Mutating a minibinder against a clostridial YbjN domain-containing protein

The target was a YbjN domain-containing protein from Clostridia, possibly a single domain of it: MDFDTKKLKVMGAMRDADLLEAFDILQDDNEALCLQSSQQIDDSGAICVISVILLPNRAYSLIYYYIAKLSNPAKKNLVLNILNNLNEHSLLVRYYLDSDNKIYGSVNYVGVERTFSSTEFIHILKVGYRDVLESYNTILNSI

The starting minibinder was: GPRTPAEEPIYLNFVRLTNEILFTSPGPITLRELFIALIRRTPPEDRAVLKRFAQEKFKHLFKSDADFSAKFDAAARKAQ

Predicted complex (target, then binder):
Amino acid sequence: MDFDTKKLKVMGAMRDADLLEAFDILQDDNEALCLQSSQQIDDSGAICVISVILLPNRAYSLIYYYIAKLSNPAKKNLVLNILNNLNEHSLLVRYYLDSDNKIYGSVNYVGVERTFSSTEFIHILKVGYRDVLESYNTILNSI
Amino acid sequence: GPRTPAEEPIYLNFVRLTNEILFTSPGPITLRELFIALIRRTPPEDRAVLKRFAQEKFKHLFKSDADFSAKFDAAARKAQ
Repeated sequence: MDFDTKKLKVMGAMRDADLLEAFDILQDDNEALCLQSSQQIDDSGAICVISVILLPNRAYSLIYYYIAKLSNPAKKNLVLNILNNLNEHSLLVRYYLDSDNKIYGSVNYVGVERTFSSTEFIHILKVGYRDVLESYNTILNSI
Repeated sequence: GPRTPAEEPIYLNFVRLTNEILFTSPGPITLRELFIALIRRTPPEDRAVLKRFAQEKFKHLFKSDADFSAKFDAAARKAQ
């Protein structure tokens, strides 16, 4: 599956799932497809930013869920312990604090050329977001 | 509808500011806080165009155009 076909299949699957209109295209060229959506958490009104990244010549496609930026350094060890506990029990989403103190959940979808499924990829995107929603208050209470 | 050439710099600034506010603000950020920050950092003459861009980008988060407009205008009053 060439990269242009992969992009069209993913965007088509997003359209079929009624998700595409919620995503902005930040990059669409021969180096990447980058899609971004801002979603609101009902209880807090806080925004989770979902990023979808397709790359040429790669077996995997990337999903990121940006949750929050940690500003209080005294909370760093608490946050890391909470994220480690979430990772122990999460089957799909990897949670981490990056070098800029940003808290993400992420999923790497591995699909080789013949086995890439855009429908499965979009399902994984939705299941991953549900995991983030279930973990969200635990993470926010630690920061 | 589609952006005019005169609106393109305003749109690019809107995209840049939105991402800057979302990814650099401490803690979680709410949609209301994002709107207040965007309005404060946008020249008054560009704010009607800003409102249209925000409506297009975030319409999936609102029940209706009227709901969006009420909440955006409340943020604009707070931004004053």

Every structure and binding change described here was computed by a predictive model, not measured.

Round 1 introduced p.Lys63Pro into the starting design, and predicted binding was unchanged. This binder loop position had no lasting contact with the target as either lysine or proline, which may explain why a stiffer backbone was tolerated. Elsewhere, binder Thr30 gained contact with target Ala46, while binder Leu34 left target Ile47. The starting design remained the current lead.

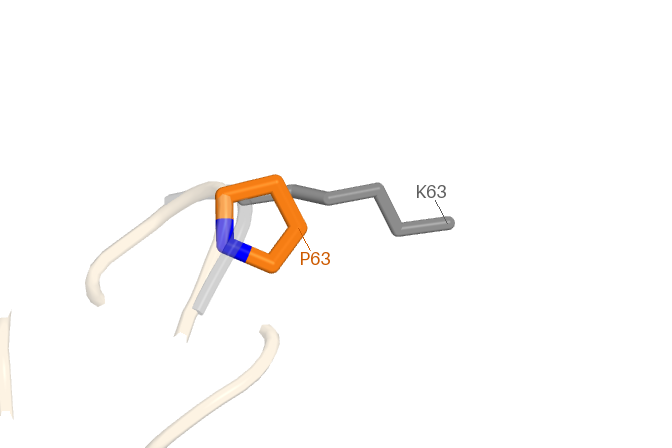
The p.Lys63Pro site, with no target residue close enough to draw; close-ups show old side chains in gray, new ones in orange and target residues in blue. Each close-up shows one of several predicted models, with close polar atoms joined by dashes; the description keeps to bonds found in a majority of the models.

Round 2 combined p.Leu22Lys with p.Leu61Ile and was predicted to destabilize the complex severely. Leu22, in the binder's first helix, had rested against target Ile47 and Val49, and Leu61, in the third, against target Gln39 and Gln40. The variant could not be placed reliably. A charge on that hydrophobic patch would plausibly be costly, but the isoleucine may also have contributed.

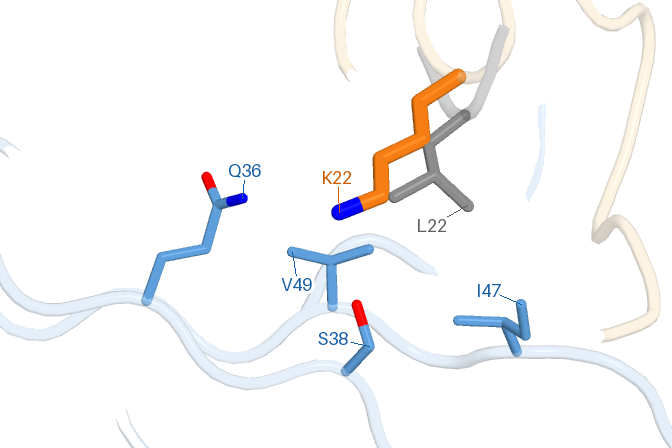
The p.Leu22Lys mutation, overlaid on the earlier pose, with target Gln36, Ser38, Ile47 and Val49.

In round 3, p.Val15Phe and p.Arg41Ala left predicted binding about the same. The larger phenylalanine reached target Leu26 from the first helix, where valine had made no regular contact. Binder position 41, in the second helix, stayed clear of the target, and binder Leu34 again lost target Ile47. The added hydrophobic contact brought no evident net gain, and neither mutation was kept.

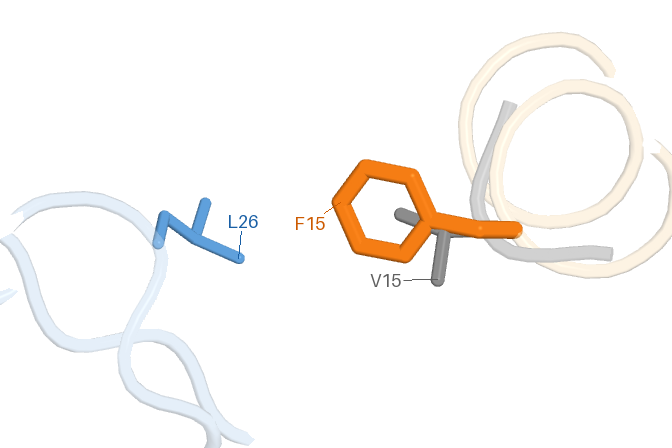
The p.Val15Phe mutation with target Leu26.

Round 4 paired p.Asn19Gln with p.Arg32Ala, with no appreciable change in predicted binding. In the first helix, glutamine preserved asparagine's hydrogen bond to target Gln36, as its matching amide group allows. Neither residue at binder position 32 engaged the target consistently. The shifts at binder Thr30 and Leu34 seen in round 1 recurred, and the current lead stood.

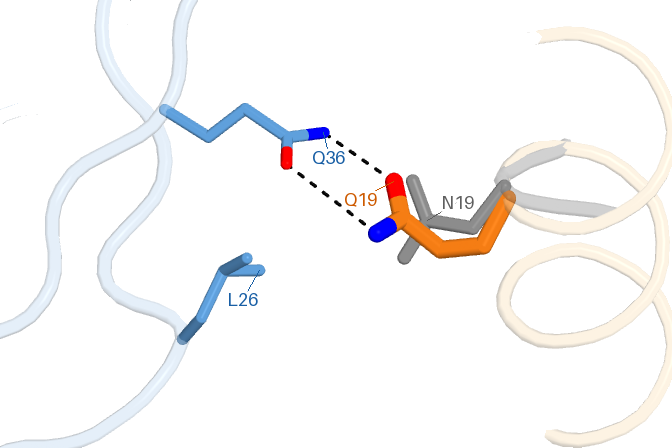
The p.Asn19Gln mutation with target Leu26 and Gln36.

Round 5 brought p.Pro28Val and p.Ile29Lys, which together were predicted to diminish binding sharply. Both lay in the loop after the binder's first helix, where Pro28 had touched target Leu140 and Ile29 had formed a backbone hydrogen bond with target Ile47. No dependable binding arrangement emerged. The loop may have lost the shape needed to pair with that target strand, though neither mutation could be singled out.

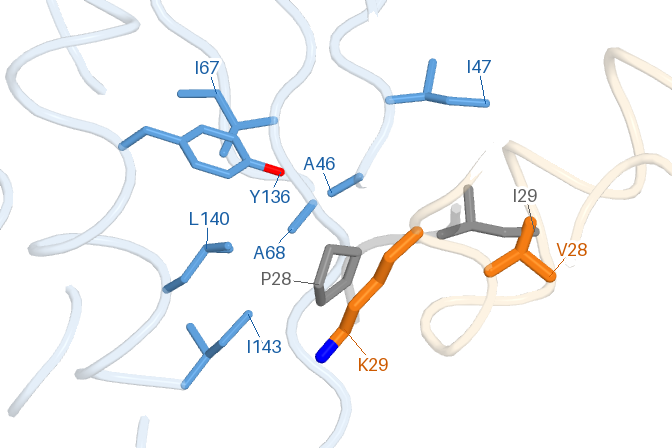
The p.Pro28Val and p.Ile29Lys mutations, overlaid on the earlier pose, with target residues including Ile47, Ala68 and Leu140.

Round 6 tested p.Asn19Gln alone, and predicted binding was improved. The hydrogen bond to target Gln36 persisted and binder Leu34 lost target Ile47, so the contacts did not explain the gain. Glutamine's extra methylene might have eased the bond's geometry, with p.Arg32Ala perhaps masking that benefit in round 4. This variant became the current lead.

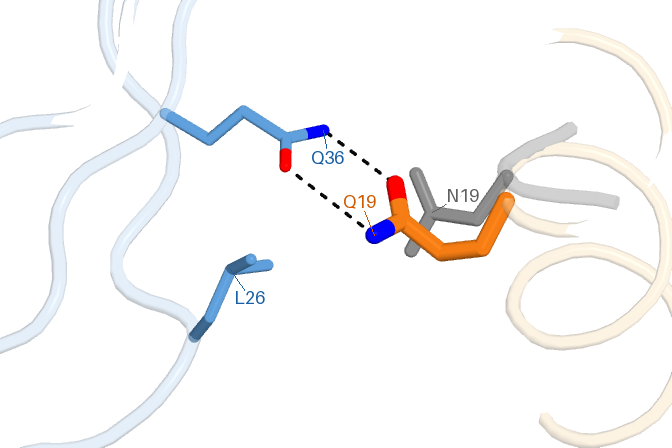
Binder p.Asn19Gln beside target Leu26 and Gln36.

With p.Leu31Ala, in round 7, the binder was predicted to bind more weakly. Leu31, in the second helix, had leaned on target Ile47 and made a backbone hydrogen bond with target Gly45. Alanine only grazed those residues, and added packing between binder Lys57 and target Asp24 did not compensate. Leucine's bulk probably both covered Ile47 and held the backbone in bonding position.

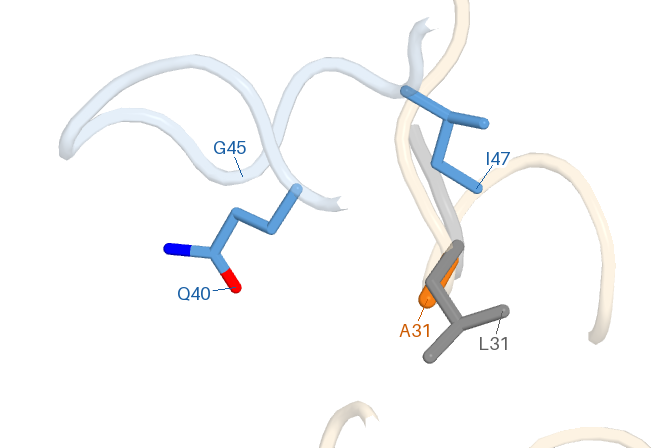
The p.Leu31Ala mutation with target Gln40, Gly45 and Ile47.

Round 8 joined p.Phe23Arg to p.Leu61Met, and the variant was predicted to bind far worse. Phe23, in the first helix, had nestled against target Gln36, Val49 and Tyr66 and hydrogen-bonded through the backbone with target Lys102. The variant's placement was uncertain. Arginine seemed ill suited to that largely nonpolar site, but the simultaneous change beside target Gln39 and Gln40 prevented assigning the loss.

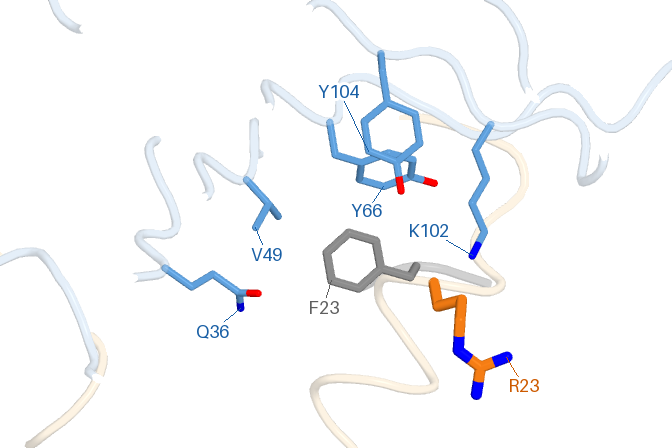
The p.Phe23Arg mutation, overlaid on the earlier pose, with target Gln36, Val49, Tyr66, Lys102 and Tyr104.

In round 9, p.Leu61Lys alone greatly reduced predicted binding. Leucine's packing against target Gln39 and Gln40 gave way to a complex with no trustworthy geometry. Glutamines have polar tips but nonpolar stems, and leucine's compact, branched shape probably fitted against them in a way that a long, charged lysine could not.

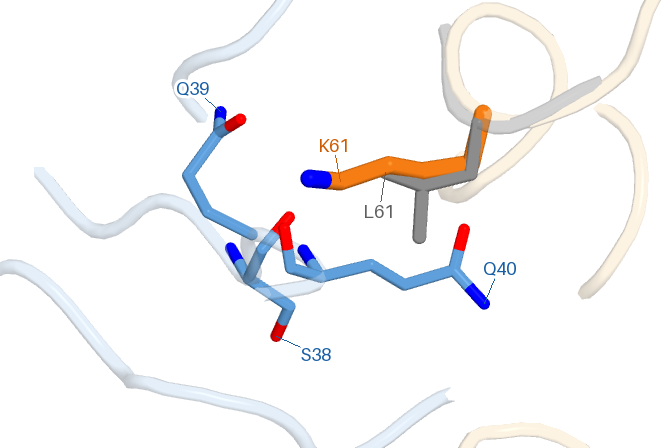
The p.Leu61Lys mutation, overlaid on the earlier pose, with target Ser38, Gln39 and Gln40.

Round 10 applied p.Gly27Ala and p.Leu61Ile, and the pair was predicted to destabilize the complex strongly. Binder Gly27 had made a backbone hydrogen bond from its loop to target Lys69, and the variant found no convincing placement. Glycine permits backbone angles that other residues resist, while isoleucine branches closer to the backbone than leucine, so either mutation could have spoiled the fit.

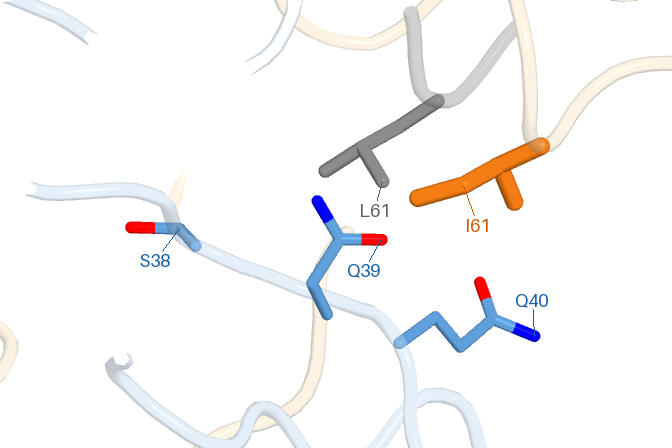
The p.Leu61Ile mutation with target Ser38, Gln39 and Gln40.

The round 11 variant, carrying p.Phe23Leu and p.Phe58Asn, was predicted to bind much more weakly. It gave up the ring facing target Val49 and Tyr66 as well as the third-helix ring lying against target Ser38. Its contacts could not be established, but the loss of broad aromatic surface at either site was a plausible cause.

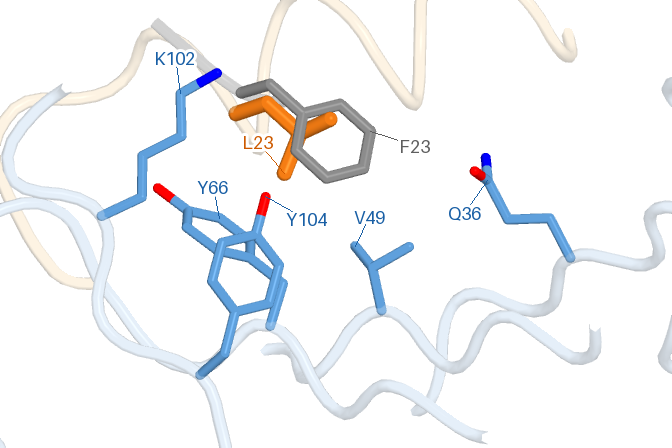
The p.Phe23Leu mutation with target Gln36, Val49, Tyr66, Lys102 and Tyr104.

For round 12, p.Gly27Gln accompanied p.Leu61Phe, and predicted binding fell steeply. Both enlarged a binder residue at the interface, one by target Lys69 and the other by target Gln39 and Gln40. Crowding or loop strain was conceivable, but without a reliable model of the complex their effects could not be separated.

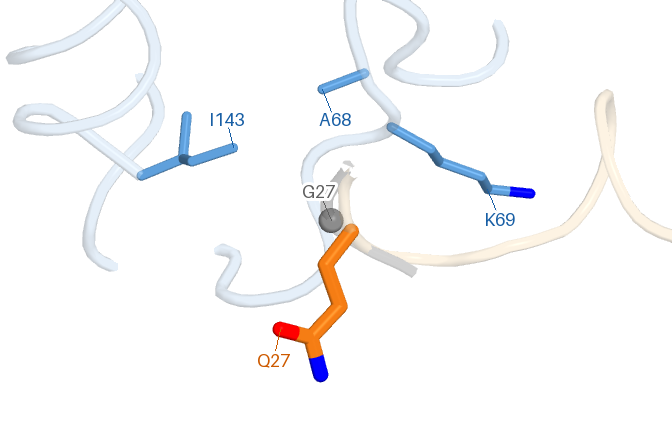
The p.Gly27Gln mutation, overlaid on the earlier pose, with target Ala68, Lys69 and Ile143.

Round 13 combined p.Leu22Phe and p.Phe58Leu, which were predicted to diminish binding greatly. The exchange added bulk facing target Ile47 and Val49 and removed it beside target Ser38, and the resulting orientation was uncertain. Since the binder's overall composition was identical, the result suggested that side-chain shape at each site mattered beyond total hydrophobicity.

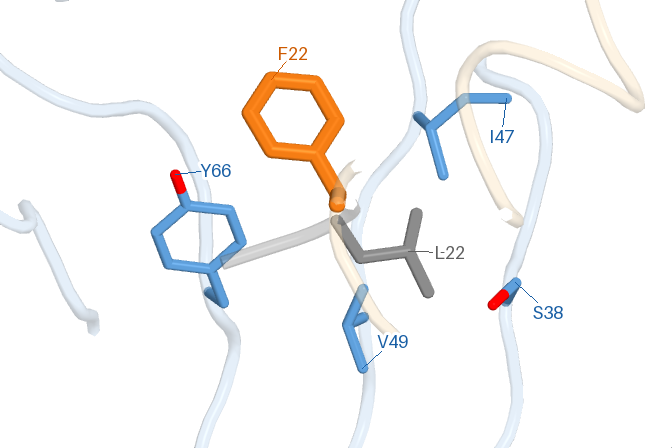
The p.Leu22Phe mutation with target Ser38, Ile47, Val49 and Tyr66.

Round 14 made the single mutation p.Ile29Phe, and the binder was predicted to bind far worse, with no well-defined position on the target. Ile29 had met target Ile47 through a backbone hydrogen bond, which phenylalanine could in principle also make. Isoleucine's β-branched side chain may have held the loop in an extended shape that neither phenylalanine nor the earlier lysine supported as well.

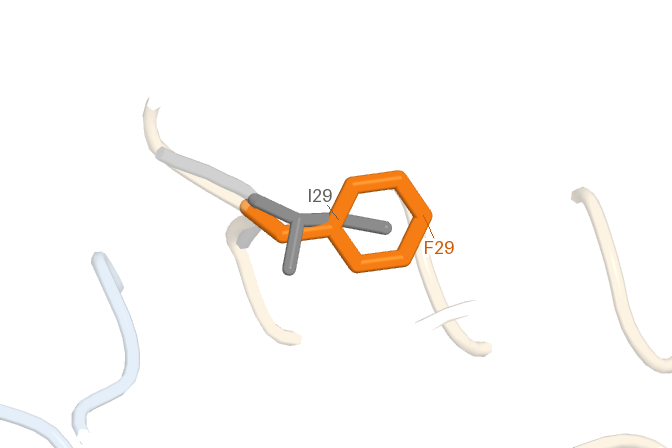
The p.Ile29Phe site, with no target residue close enough to draw.

In round 15, p.Pro28Ala and p.Asp65Ala were together predicted to boost binding. Pro28 had touched target Ala68 and Leu140 in the current lead, and alanine kept only Leu140. Binder position 65, in the fourth helix, had no sustained target contact before or after. The contacts offered no explanation, although alanine might have relaxed the loop or favored the helix. Both mutations joined p.Asn19Gln in the current lead, with neither creditable alone.

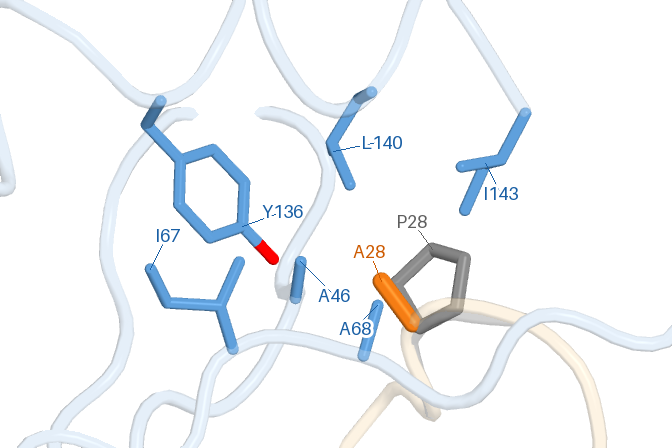
The p.Pro28Ala mutation with target residues including Ala68, Tyr136 and Leu140.

Round 16 paired p.Phe23Leu with p.Lys57Phe, and predicted binding was greatly reduced. Binder Leu23 retained target Tyr66 and the backbone bond with target Lys102, but no longer reached target Gln36 or Val49. In the third helix, Phe57 merely rested against target Asp24, where lysine had formed a salt bridge. Poorer filling of one site and lost charge pairing at the other could both have contributed.

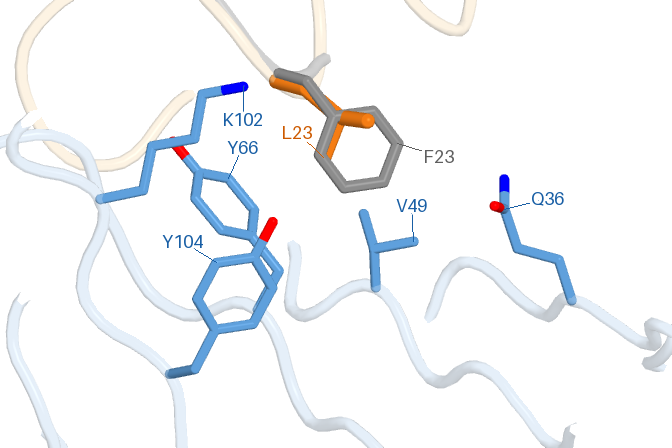
Binder p.Phe23Leu beside target Gln36, Val49, Tyr66, Lys102 and Tyr104.

Round 17 introduced p.His60Lys, which was predicted to destabilize the complex. His60, in the third helix, had lain against target Ala22 and hydrogen-bonded to the backbone of target Ser38. Lysine instead packed against target Glu21 and formed a salt bridge with it, while binder Phe58 lost target Ser38 and binder Leu61 lost target Gln39. Histidine apparently seated this helix in a way the new charge pair could not replace.

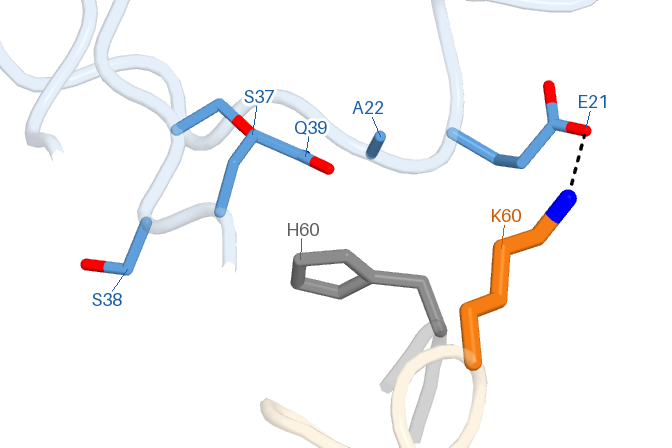
The p.His60Lys mutation with target Glu21, Ala22, Ser37, Ser38 and Gln39.

In round 18, p.Tyr11Trp and p.Thr24Ser left predicted binding essentially unchanged. Both lay in the first helix, where neither aromatic residue at position 11 held a target contact, and serine, like threonine, only brushed target Lys69. These conservative mutations probably lay too far toward the margins to matter, and they were not carried forward.

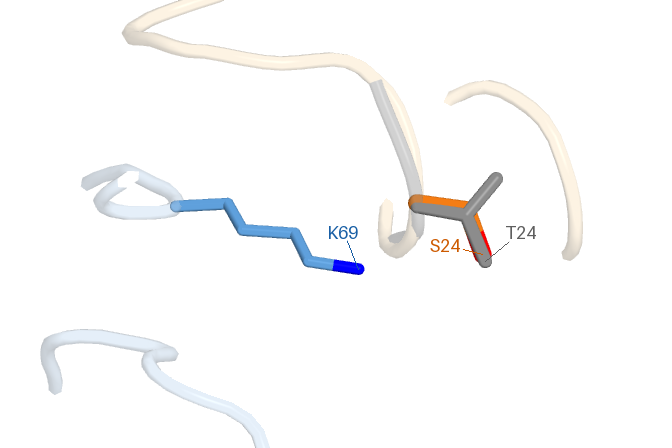
The p.Thr24Ser mutation with target Lys69.

Round 19 tested p.Leu22Phe alone, and the variant was predicted to bind much more weakly. The ring kept leucine's contacts with target Ile47 and Val49 and added target Ser38. However, binder Gln19 lost its hydrogen bond to target Gln36, and binder Phe23 lost its backbone bond with target Lys102. The extra bulk probably displaced the first helix, disrupting bonds on either side.

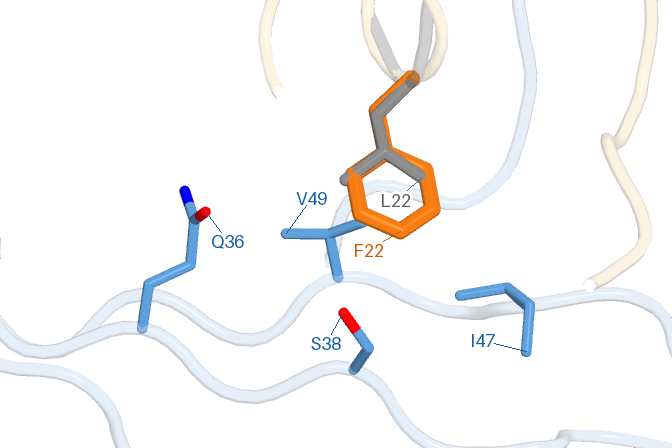
The p.Leu22Phe mutation with target Gln36, Ser38, Ile47 and Val49.

The best design overall came from round 15 and carried p.Asn19Gln, p.Pro28Ala and p.Asp65Ala. It was predicted to bind far more tightly than the starting design, with a confidently modelled interface. Its sequence was: GPRTPAEEPIYLNFVRLTQEILFTSPGAITLRELFIALIRRTPPEDRAVLKRFAQEKFKHLFKSAADFSAKFDAAARKAQ

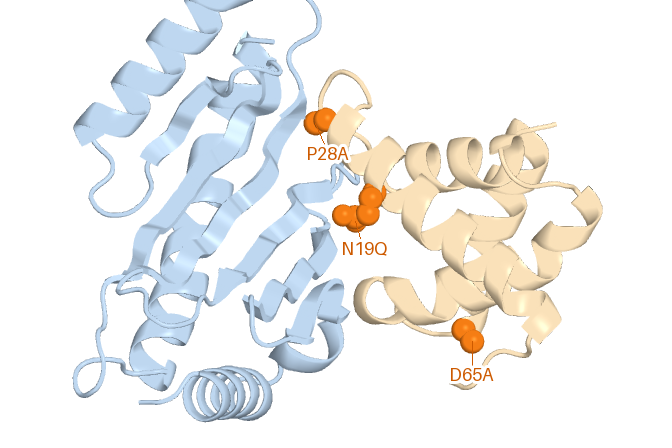
The whole final complex, with the target in pale blue, the binder in pale orange and side chains differing from the start as orange spheres.

For this target, the predictions favored closely fitted hydrophobic side chains flanked by hydrogen bonds. In the binder's first helix, that meant leucine at 22 against target Ile47 and Val49, and glutamine at 19 bonding to target Gln36. Phenylalanine at 23 covered target Val49 and Tyr66, although it was never replaced in isolation. The following stretch paired its backbone with the target through binder Gly27, Ile29 and Leu31, with isoleucine preferred at 29 and a full-sized leucine at 31. Alanine at 28 suited target Leu140, at least alongside alanine at binder position 65.

In the third helix, the predictions favored histidine at 60 by target Ala22 and Ser38, and leucine at 61 against target Gln39 and Gln40. Positively charged Lys57, opposite target Asp24, and aromatic Phe58, on target Ser38, also appeared worth keeping, though they, like Gly27, were changed only in pairs. The clearest mutations to avoid were phenylalanine at binder positions 22 or 29, alanine at 31 and lysine at 60 or 61. A new contact or salt bridge was not favored when it came at the expense of the neighboring fit.